# An antibody Fv against a bacterial thioredoxin domain

A tryptophan on a surface loop is the landmark of this site. It belongs to our target, a bacterial thioredoxin domain-containing protein, and both chains of the starting antibody Fv gather around it. Every structure and every effect on binding described here comes from computation, with no experiment behind it.

Target sequence: MIPDYTESNFAGIEHGNGVAVIRFHAPWCEPCRRSEHLFDEAVTLFPAAVRAGKVNVMQAPVLAAKYAVWGLPVVLIFKDGREFARISGPQTASVFGEAVHDALL

Starting Fv: VH: EVQLQQSGTVLARPGTSVKMSCKASGYTFANYLIHWVKQRPGQGLEWIGSIYPLKGFINYKQKFKGKAKLTAVTSASTAYMEVNSLTNEDSAVYYCTRMEMFRGFDYWGQGTLVTVSA VL: DIQMTQTTSSLSASLGDRVTIGCRASQDITGNLNWYQQKPDGAVRLLIYYATSLQSGVPSRFSGSGSGTHFSLTISNLEQEDIGTYFCHQIDGIPLTFGSGTKLEIK

The predicted pose of the binder on its target:
Amino acid sequence: MIPDYTESNFAGIEHGNGVAVIRFHAPWCEPCRRSEHLFDEAVTLFPAAVRAGKVNVMQAPVLAAKYAVWGLPVVLIFKDGREFARISGPQTASVFGEAVHDALL
Amino acid sequence: EVQLQQSGTVLARPGTSVKMSCKASGYTFANYLIHWVKQRPGQGLEWIGSIYPLKGFINYKQKFKGKAKLTAVTSASTAYMEVNSLTNEDSAVYYCTRMEMFRGFDYWGQGTLVTVSA
Amino acid sequence: DIQMTQTTSSLSASLGDRVTIGCRASQDITGNLNWYQQKPDGAVRLLIYYATSLQSGVPSRFSGSGSGTHFSLTISNLEQEDIGTYFCHQIDGIPLTFGSGTKLEIK
């Protein structure tokens, strides 16, 4: 189960260590719905130490504004609590995997 | 009805500063981003930056960092932009515009004309 | 920075024509593209958001298409009020960038 984040529980990502992979999406976003399975599949292949999460921007508009998430879908990769990379649009598991590999180096 | 009313035309001298305003009505001001866009005479549109009034989050296009300063006064439903060290290159119409998250700039002010001349 | 290219700087067309304006992004932006109309008096309005969605209050003769890197705005049944300059605009990445604009004139 990939956890859902809002402003109320995102502090662990922003103040934590290591790599976290956070997908921003919305219920009305059709590319988000079509591509969710690609992200879910990619998460199953991440090393156990890598955290994964989802943010519904309709439930967390302040997080979306904070990270300038103005287009969807987007995946932000955090390293030691700071944005390391962002990946726009529907992408395959290999794209996420490469980005996670880069963040772990 | 959502409206963004901008301050009037400014005639300025080189080396001075101008502070222009964008007063919002018809919606909850703090909850929406305000963006600023520059258009030189006969030219296209250039994004300057944005402010999220509720939390004060600000983003600038790199060339405008230190050149433009965005502020907002939530109690007055007003966003401001100050442009310093004016040169002829700053002569333009400056628009404020509201961004509904993920839908672009849905409402625009009428523009503020700034003319910089010796 | 994401470059937005509108290779056609101006178009002339007749009333009733079908006009298509193109826009190309320098990288895949999915559907994070909007279209704006600037009237001759300087007034700007949003026409199309998320590449294909018609903004409320915009006539249905306007339509958007495309995804990824290639996008089009189509005006069917051109009317006199459609005179103006049309800009594409990406919101996928910072800085936000506009195309250079396509000026539409009625001959």
């Amino acid at each position: 189960m990939i956890p859902d984040y809002t402003e109320s529980n995102f502090a662990g990502i922003e103040h934590g260590n290591g790599v976290a992979v956070i997908r921003f999406h919305a219920p009305w976003c059709e590319p988000c719905r079509r591509s969710e399975h690609l992200f879910d599949e990619a998460v199953t292949l991440f090393p156990a130490a890598v955290r994964a999460g989802k943010v519904n921007v309709m439930q967390a508009p302040v997080l979306a504004a904070k990270y300038a998430v103005w287009g969807l879908p987007v995946v932000l990769i955090f390293k030691d609590g700071r944005e390391f990379a962002r990946i726009s649009g529907p992408q395959t598991a290999s794209v996420f995997g490469e980005a996670v590999h880069d963040a772990l180096l | 009805e959502v409206q963004l009313q901008q301050s009037g035309t400014v005639l300025a001298r080189p080396g001075t500063s101008v502070k222009m305003s964008c007063k919002a009505s018809g919606y909850t001001f703090a909850n929406y981003l305000i963006h600023w866009v520059k258009q030189r005479p006969g030219q296209g549109l250039e994004w300057i930056g944005s402010i999220y009034p509720l939390k004060g989050f600000i983003n600038y296009k790199q060339k405008f960092k230190g050149k433009a300063k965005l502020t907002a006064v939530t109690s007055a439903s007003t966003a401001y932009m100050e442009v310093n060290s004016l040169t002829n290159e700053d002569s333009a119409v400056y628009y404020c515009t509201r961004m509904e998250m993920f839908r672009g700039f849905d409402y625009w002010g009428q523009g503020t004309l700034v003319t910089v001349s010796a | 920075d994401i470059q937005m290219t509108q290779t056609t700087s101006s178009l002339s067309a007749s009333l009733g024509d079908r006009v298509t304006i193109g826009c190309r992004a320098s990288q895949d932006i999915t559907g994070n593209l909007n279209w704006y109309q600037q009237k001759p008096d300087g007034a700007v309005r949003l026409l199309i958001y998320y590449a294909t969605s018609l903004q409320s209050g915009v006539p249905s003769r306007f339509s958007g298409s495309g995804s990824g890197t290639h996008f089009s705005l189509t005006i069917s049944n051109l009317e006199q009020e459609d005179i103006g300059t049309y800009f594409c605009h990406q919101i996928d990445g910072i800085p936000l960038t506009f195309g250079s604009g396509t000026k539409l004139e009625i001959k």

Numbering runs sequentially along each chain, not by an antibody scheme. Binder residues carry a VH or VL label; unlabelled residues are the target's.

The tryptophan is W70. At the start it is surrounded by VH L33, H35, W47, S50 and M99, and by VL I91, I94 and L96. VH F102 reaches from W70 toward W28 and L72, CDR-H2 covers the helix bearing V62, A65 and K66, and VL D92 hydrogen-bonds to S88. Each trial modifies the incumbent, the best design so far.

## Trial 1: VL D92Q and VL L96P

Two CDR-L3 replacements, VL D92Q and VL L96P, together make the Fv far more likely to bind, by the model. The aspartate had a hydrogen bond to the strand residue S88. The longer, neutral glutamine lies against S88, bonds to it through its own backbone, and also bonds to the backbone of P73. Proline keeps the leucine's contact with W70 and may stiffen the loop. Elsewhere, VL Y50 loses contact with P31. The credit cannot be divided between the replacements, and both enter the incumbent.

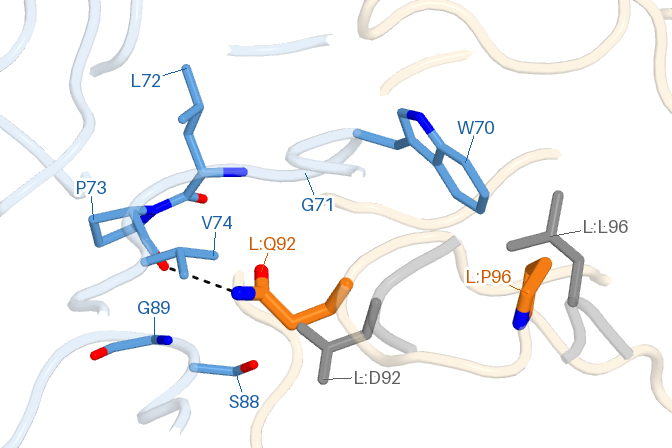
VL D92Q and VL L96P near target W70, P73 and S88, with old side chains gray, new ones orange and target residues blue. These views use one predicted model apiece and draw its polar contacts as dashes; the text goes by what most predictions agree on, which may be fewer bonds.

## Trial 2: VH F57H

With VH F57H in CDR-H2, predicted binding becomes less likely. Phenylalanine spans V62, A65 and K66 on the helix, whereas histidine retains only K66. A smaller, more polar ring probably covers this greasy patch poorly. VH F57 stays.

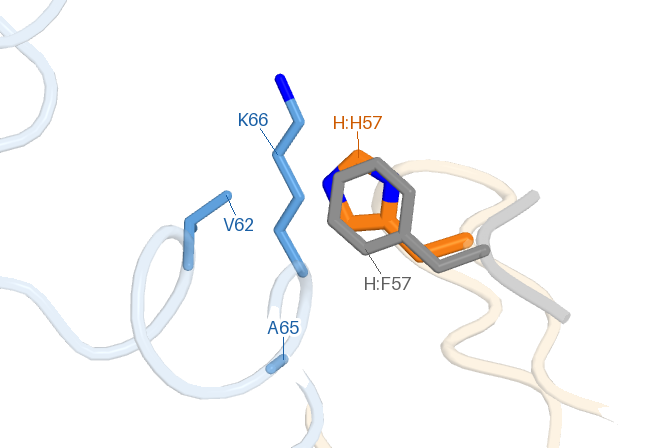
VH F57H beside target V62, A65 and K66.

## Trial 3: VH H35F

VH H35F, in CDR-H1, leaves the modelled chance of binding about the same. Either ring contacts W70. Around it, VH M101 trades A64 and W70 for M58, and VL Q92 loses its bond to P73. Extra hydrophobicity here brings no evident benefit, so the incumbent keeps histidine.

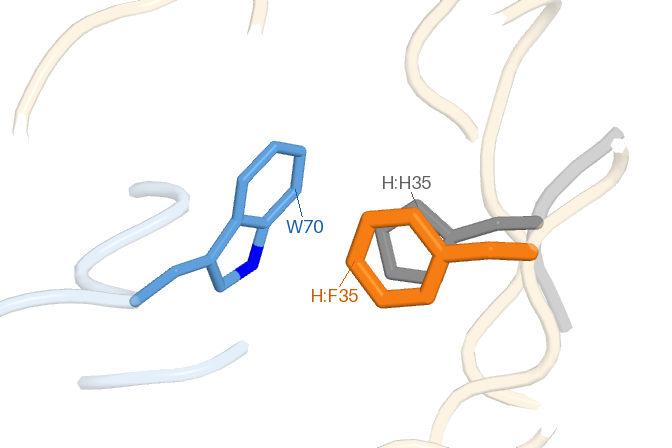
VH H35F next to target W70.

## Trial 4: VH Y52F

The model finds VH Y52F, in CDR-H2, about as likely to bind as the incumbent. Both rings rest against A65, suggesting that the tyrosine hydroxyl contributes little. The replacement is not kept.

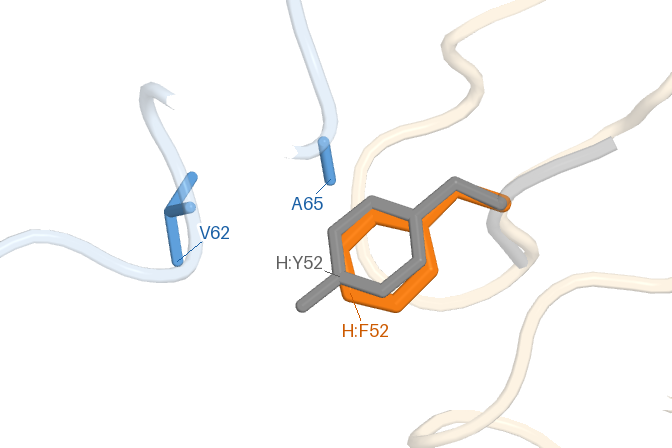
VH Y52F with target V62 and A65.

## Trial 5: VH M101L

VH M101L in CDR-H3 gives a design more likely to bind, by the model. Methionine lay against A64 and W70, while leucine only grazes P61, V69 and W70. These thinner contacts do not explain the gain, though a less flexible side chain might help settle the loop. Leucine is carried forward.

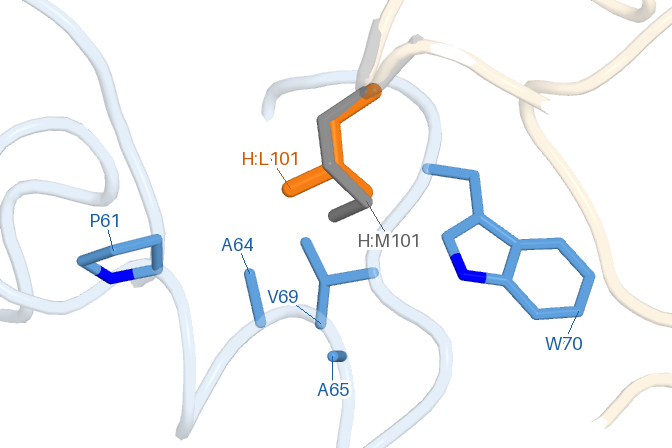
VH M101L among target P61, A64, V69 and W70.

## Trial 6: VL G93L

Introducing VL G93L into CDR-L3 lowers the predicted likelihood of binding. Glycine just brushes S88, and leucine makes only glancing contact with R86 and S88. VL Q92 loses its bond to P73, although VH F102 gains V69 and VL Y50 gains P31 and a bond to the L72 backbone. The loop may need glycine's conformational freedom, and VL G93 remains.

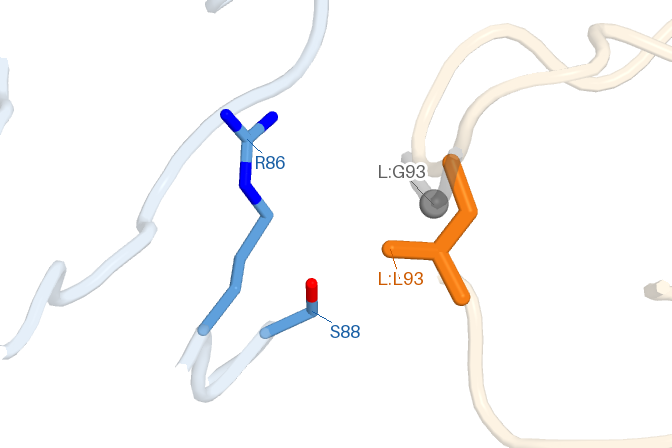
VL G93L near target R86 and S88.

## Trial 7: VH L33Y

After VH L33Y in CDR-H1, the Fv is computed to be more likely to bind. Leucine contacted only W70. Tyrosine keeps that contact, extends to A65 and hydrogen-bonds to its backbone, plausibly bridging the tryptophan loop and the helix.

The surroundings adjust too. VH N59 meets W70, VL Y50 regains P31, and VL T30 moves from P31 to G89, while VL I94 loses A68 and VL Q92 its bond to P73. Tyrosine joins the incumbent.

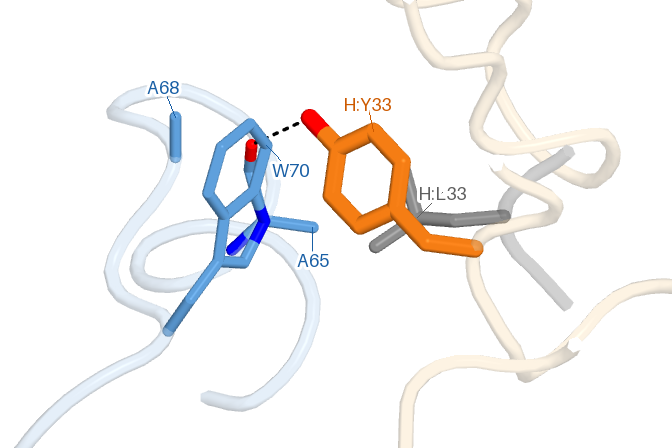
VH L33Y with target A65, A68 and W70.

## Trial 8: VL Q92N

Shortening a CDR-L3 side chain by VL Q92N makes binding more likely in the model. Asparagine preserves the hydrogen bond from its backbone to S88 but gives up glutamine's packing there. No new contact accounts for the improvement. With the P73 bond already gone, the longer side chain may have had little to offer. Asparagine is retained.

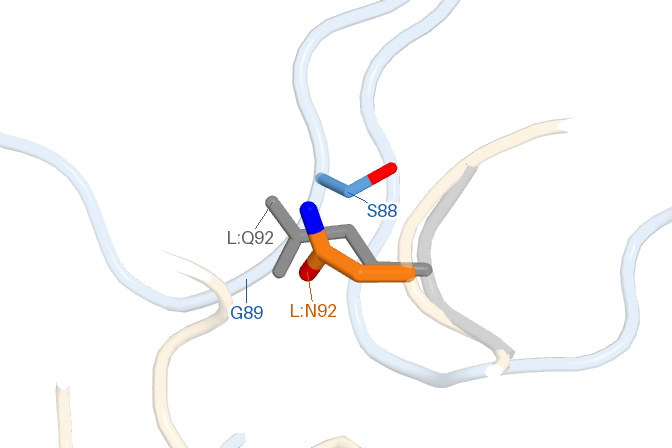
VL Q92N beside target S88 and G89.

## Trial 9: VH Y52F

VH Y52F, now tried on the updated incumbent, again leaves the predicted likelihood of binding essentially unchanged. The ring meets A65 with or without its hydroxyl, even with tyrosine now at VH 33. VH Y52 is left in place.

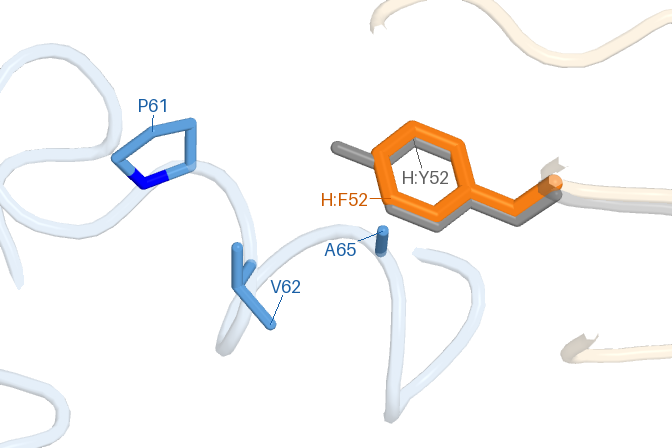
VH Y52F near target P61, V62 and A65.

## Trial 10: VH Y33K

With VH Y33K in CDR-H1, the design is far less likely to bind, by the model. Tyrosine contacted A65 and W70 and bonded to the A65 backbone. The lysine variant cannot be placed reliably on the target, so its contacts are unknown. A charge is probably unwelcome in a spot that accommodates leucine and favors tyrosine. The incumbent stands.

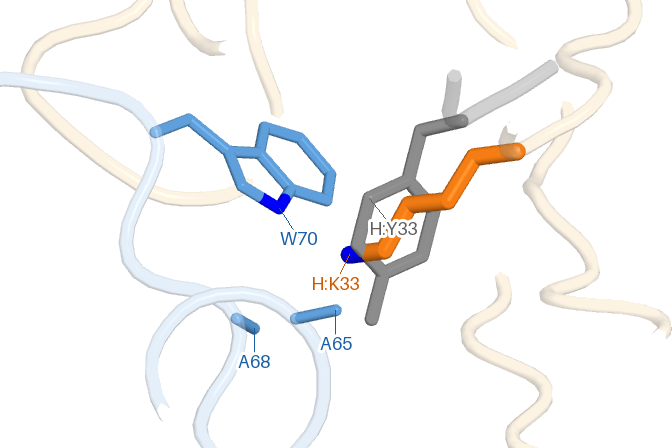
VH Y33K with target A65, A68 and W70.

## Trial 11: VL I94L

VL I94L in CDR-L3 makes predicted binding far less likely. Leucine keeps isoleucine's contact with W70 and adds A68, but VH N59 loses W70. CDR-H3 also rearranges its contacts: VH L101, which in the incumbent now lies against V57 and L72, loses both, while VH F102 picks up V57, V69 and W70. The two isomers differ only in branching, so exact shape beside W70 may matter, although the contacts hardly explain so large a drop. Isoleucine stays.

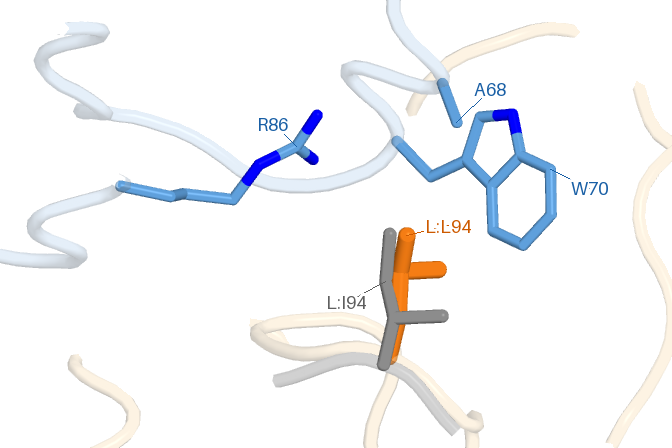
VL I94L among target A68, W70 and R86.

## Trial 12: VL T30I

The CDR-L1 replacement VL T30I is less likely to bind, according to the model. Threonine sits against G89 and P90; isoleucine leaves P90 and spreads over P31, P73, S88 and G89. The CDR-H3 contacts shift as in trial 11, and VH F57 loses V62. A broader local footprint may thus come at the expense of fit elsewhere. Threonine is kept.

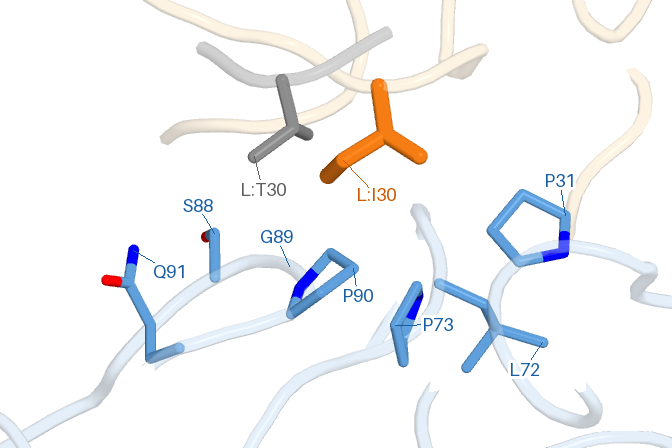
VL T30I near target P31, P73, S88, G89 and P90.

## Trial 13: VH F102V

The modelled chance of binding falls with VH F102V in CDR-H3. Phenylalanine covers W28, C29, P31 and L72, and its backbone hydrogen-bonds to that of W70. Valine preserves the bond and the W28 and L72 contacts but loses C29 and P31. VH L101 gains W28 and W70, apparently without compensating. Valine seems too small for this hydrophobic surface and is dropped.

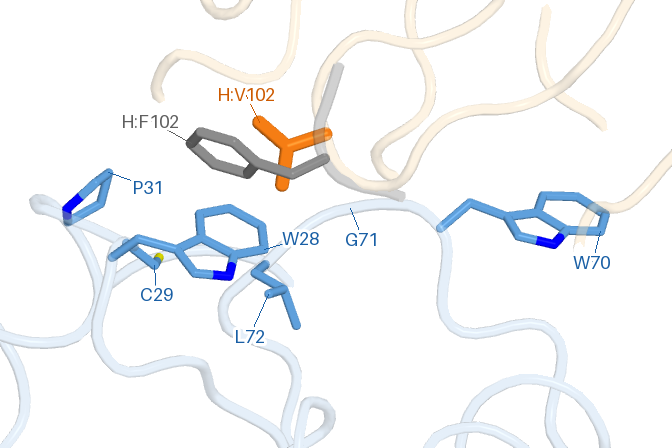
VH F102V with target W28, C29, P31, W70 and L72.

## Trial 14: VL Y50L

VL Y50L, in CDR-L2, yields an Fv predicted to be less likely to bind. Tyrosine lies against P31, whereas leucine meets W28 instead. VH F102 also loses P31, and the CDR-H3 shift of trial 11 recurs. Aromatic rings stack well against proline, which may be why tyrosine suits this position. It remains in the incumbent.

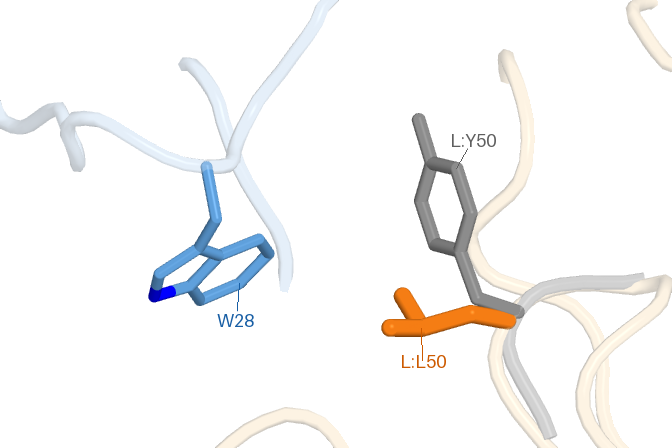
VL Y50L near target W28, with the old binder superimposed on the new pose.

## Trial 15: VH F102Y and VL I94Q

Combining VH F102Y in CDR-H3 with VL I94Q in CDR-L3 leaves the design less likely to bind, by the model. Tyrosine retains W28, C29, P31 and the backbone bond with W70, but loses L72. Glutamine keeps the W70 contact and adds a hydrogen bond to the A68 backbone, while VH L101 gains W28. Both replacements bring polar groups to hydrophobic contacts, a possible cost that cannot be assigned to either alone. Neither is kept.

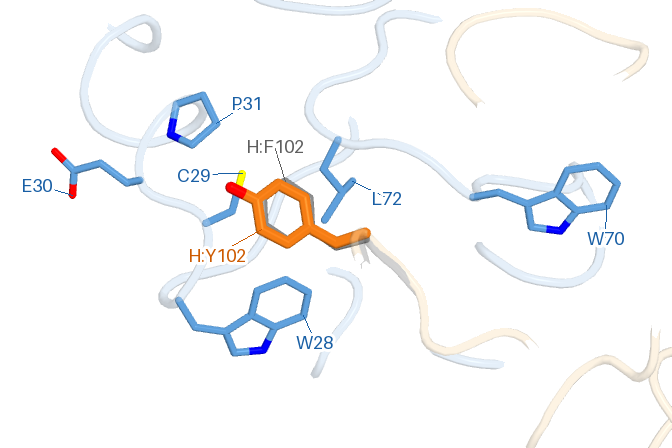
VH F102Y among target W28, C29, P31, W70 and L72.

## Trial 16: VH R103Q

VH R103Q in CDR-H3 makes no appreciable difference to the predicted chance of binding. Neither residue has a lasting contact with the target, so the charge appears to matter little. VL N92 gains packing against S88 without evident benefit, and arginine stays.

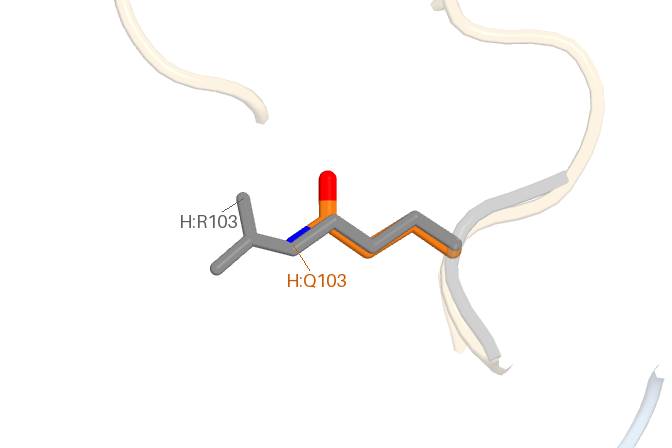
VH R103Q, with no target residue close enough to be drawn.

## The resulting design

The best design is the incumbent from trial 8, carrying VH L33Y and M101L with VL D92N and L96P. By the model, it is far more likely to bind than the starting Fv, and its interface is predicted with confidence.

Final Fv: VH: EVQLQQSGTVLARPGTSVKMSCKASGYTFANYYIHWVKQRPGQGLEWIGSIYPLKGFINYKQKFKGKAKLTAVTSASTAYMEVNSLTNEDSAVYYCTRMELFRGFDYWGQGTLVTVSA VL: DIQMTQTTSSLSASLGDRVTIGCRASQDITGNLNWYQQKPDGAVRLLIYYATSLQSGVPSRFSGSGSGTHFSLTISNLEQEDIGTYFCHQINGIPPTFGSGTKLEIK

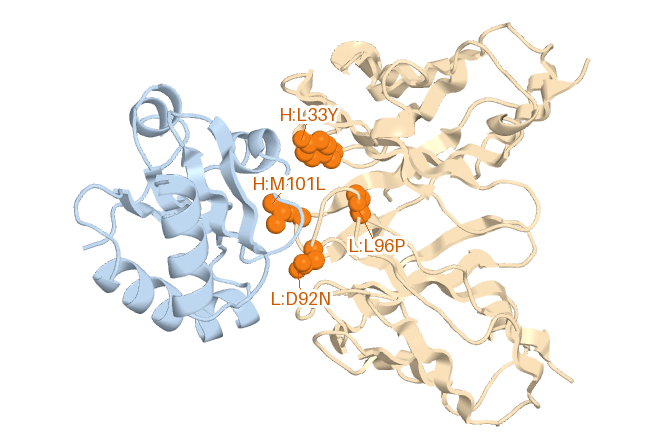
The whole final complex, with the target pale blue, the binder pale orange and side chains that differ from the start as orange spheres.

## What this target wants from a binder

The predictions favor a close-fitting, largely hydrophobic enclosure for W70. Tyrosine at VH 33 links it to the A65 backbone, and isoleucine is preferred at VL 94. Proline at VL 96 completes the enclosure, though it was never tested alone.

On one side, they favor phenylalanine at VH 57 over the V62–K66 helix. On the other, they favor phenylalanine at VH 102 across W28, C29, P31 and L72, with leucine beside it at VH 101 and tyrosine at VL 50 against P31. Near S88–P90, small residues fare best: VL T30, N92 and G93. VH 35 and VH 52 each accept either ring tried, and VH 103 can lose its charge.

The predictions argue against lysine at VH 33, leucine at VL 94, smaller replacements for the rings at VH 57, VH 102 and VL 50, and added hydrophobic bulk at VL 30 or VL 93. On this surface, a wider spread of contacts does not by itself make predicted binding more likely.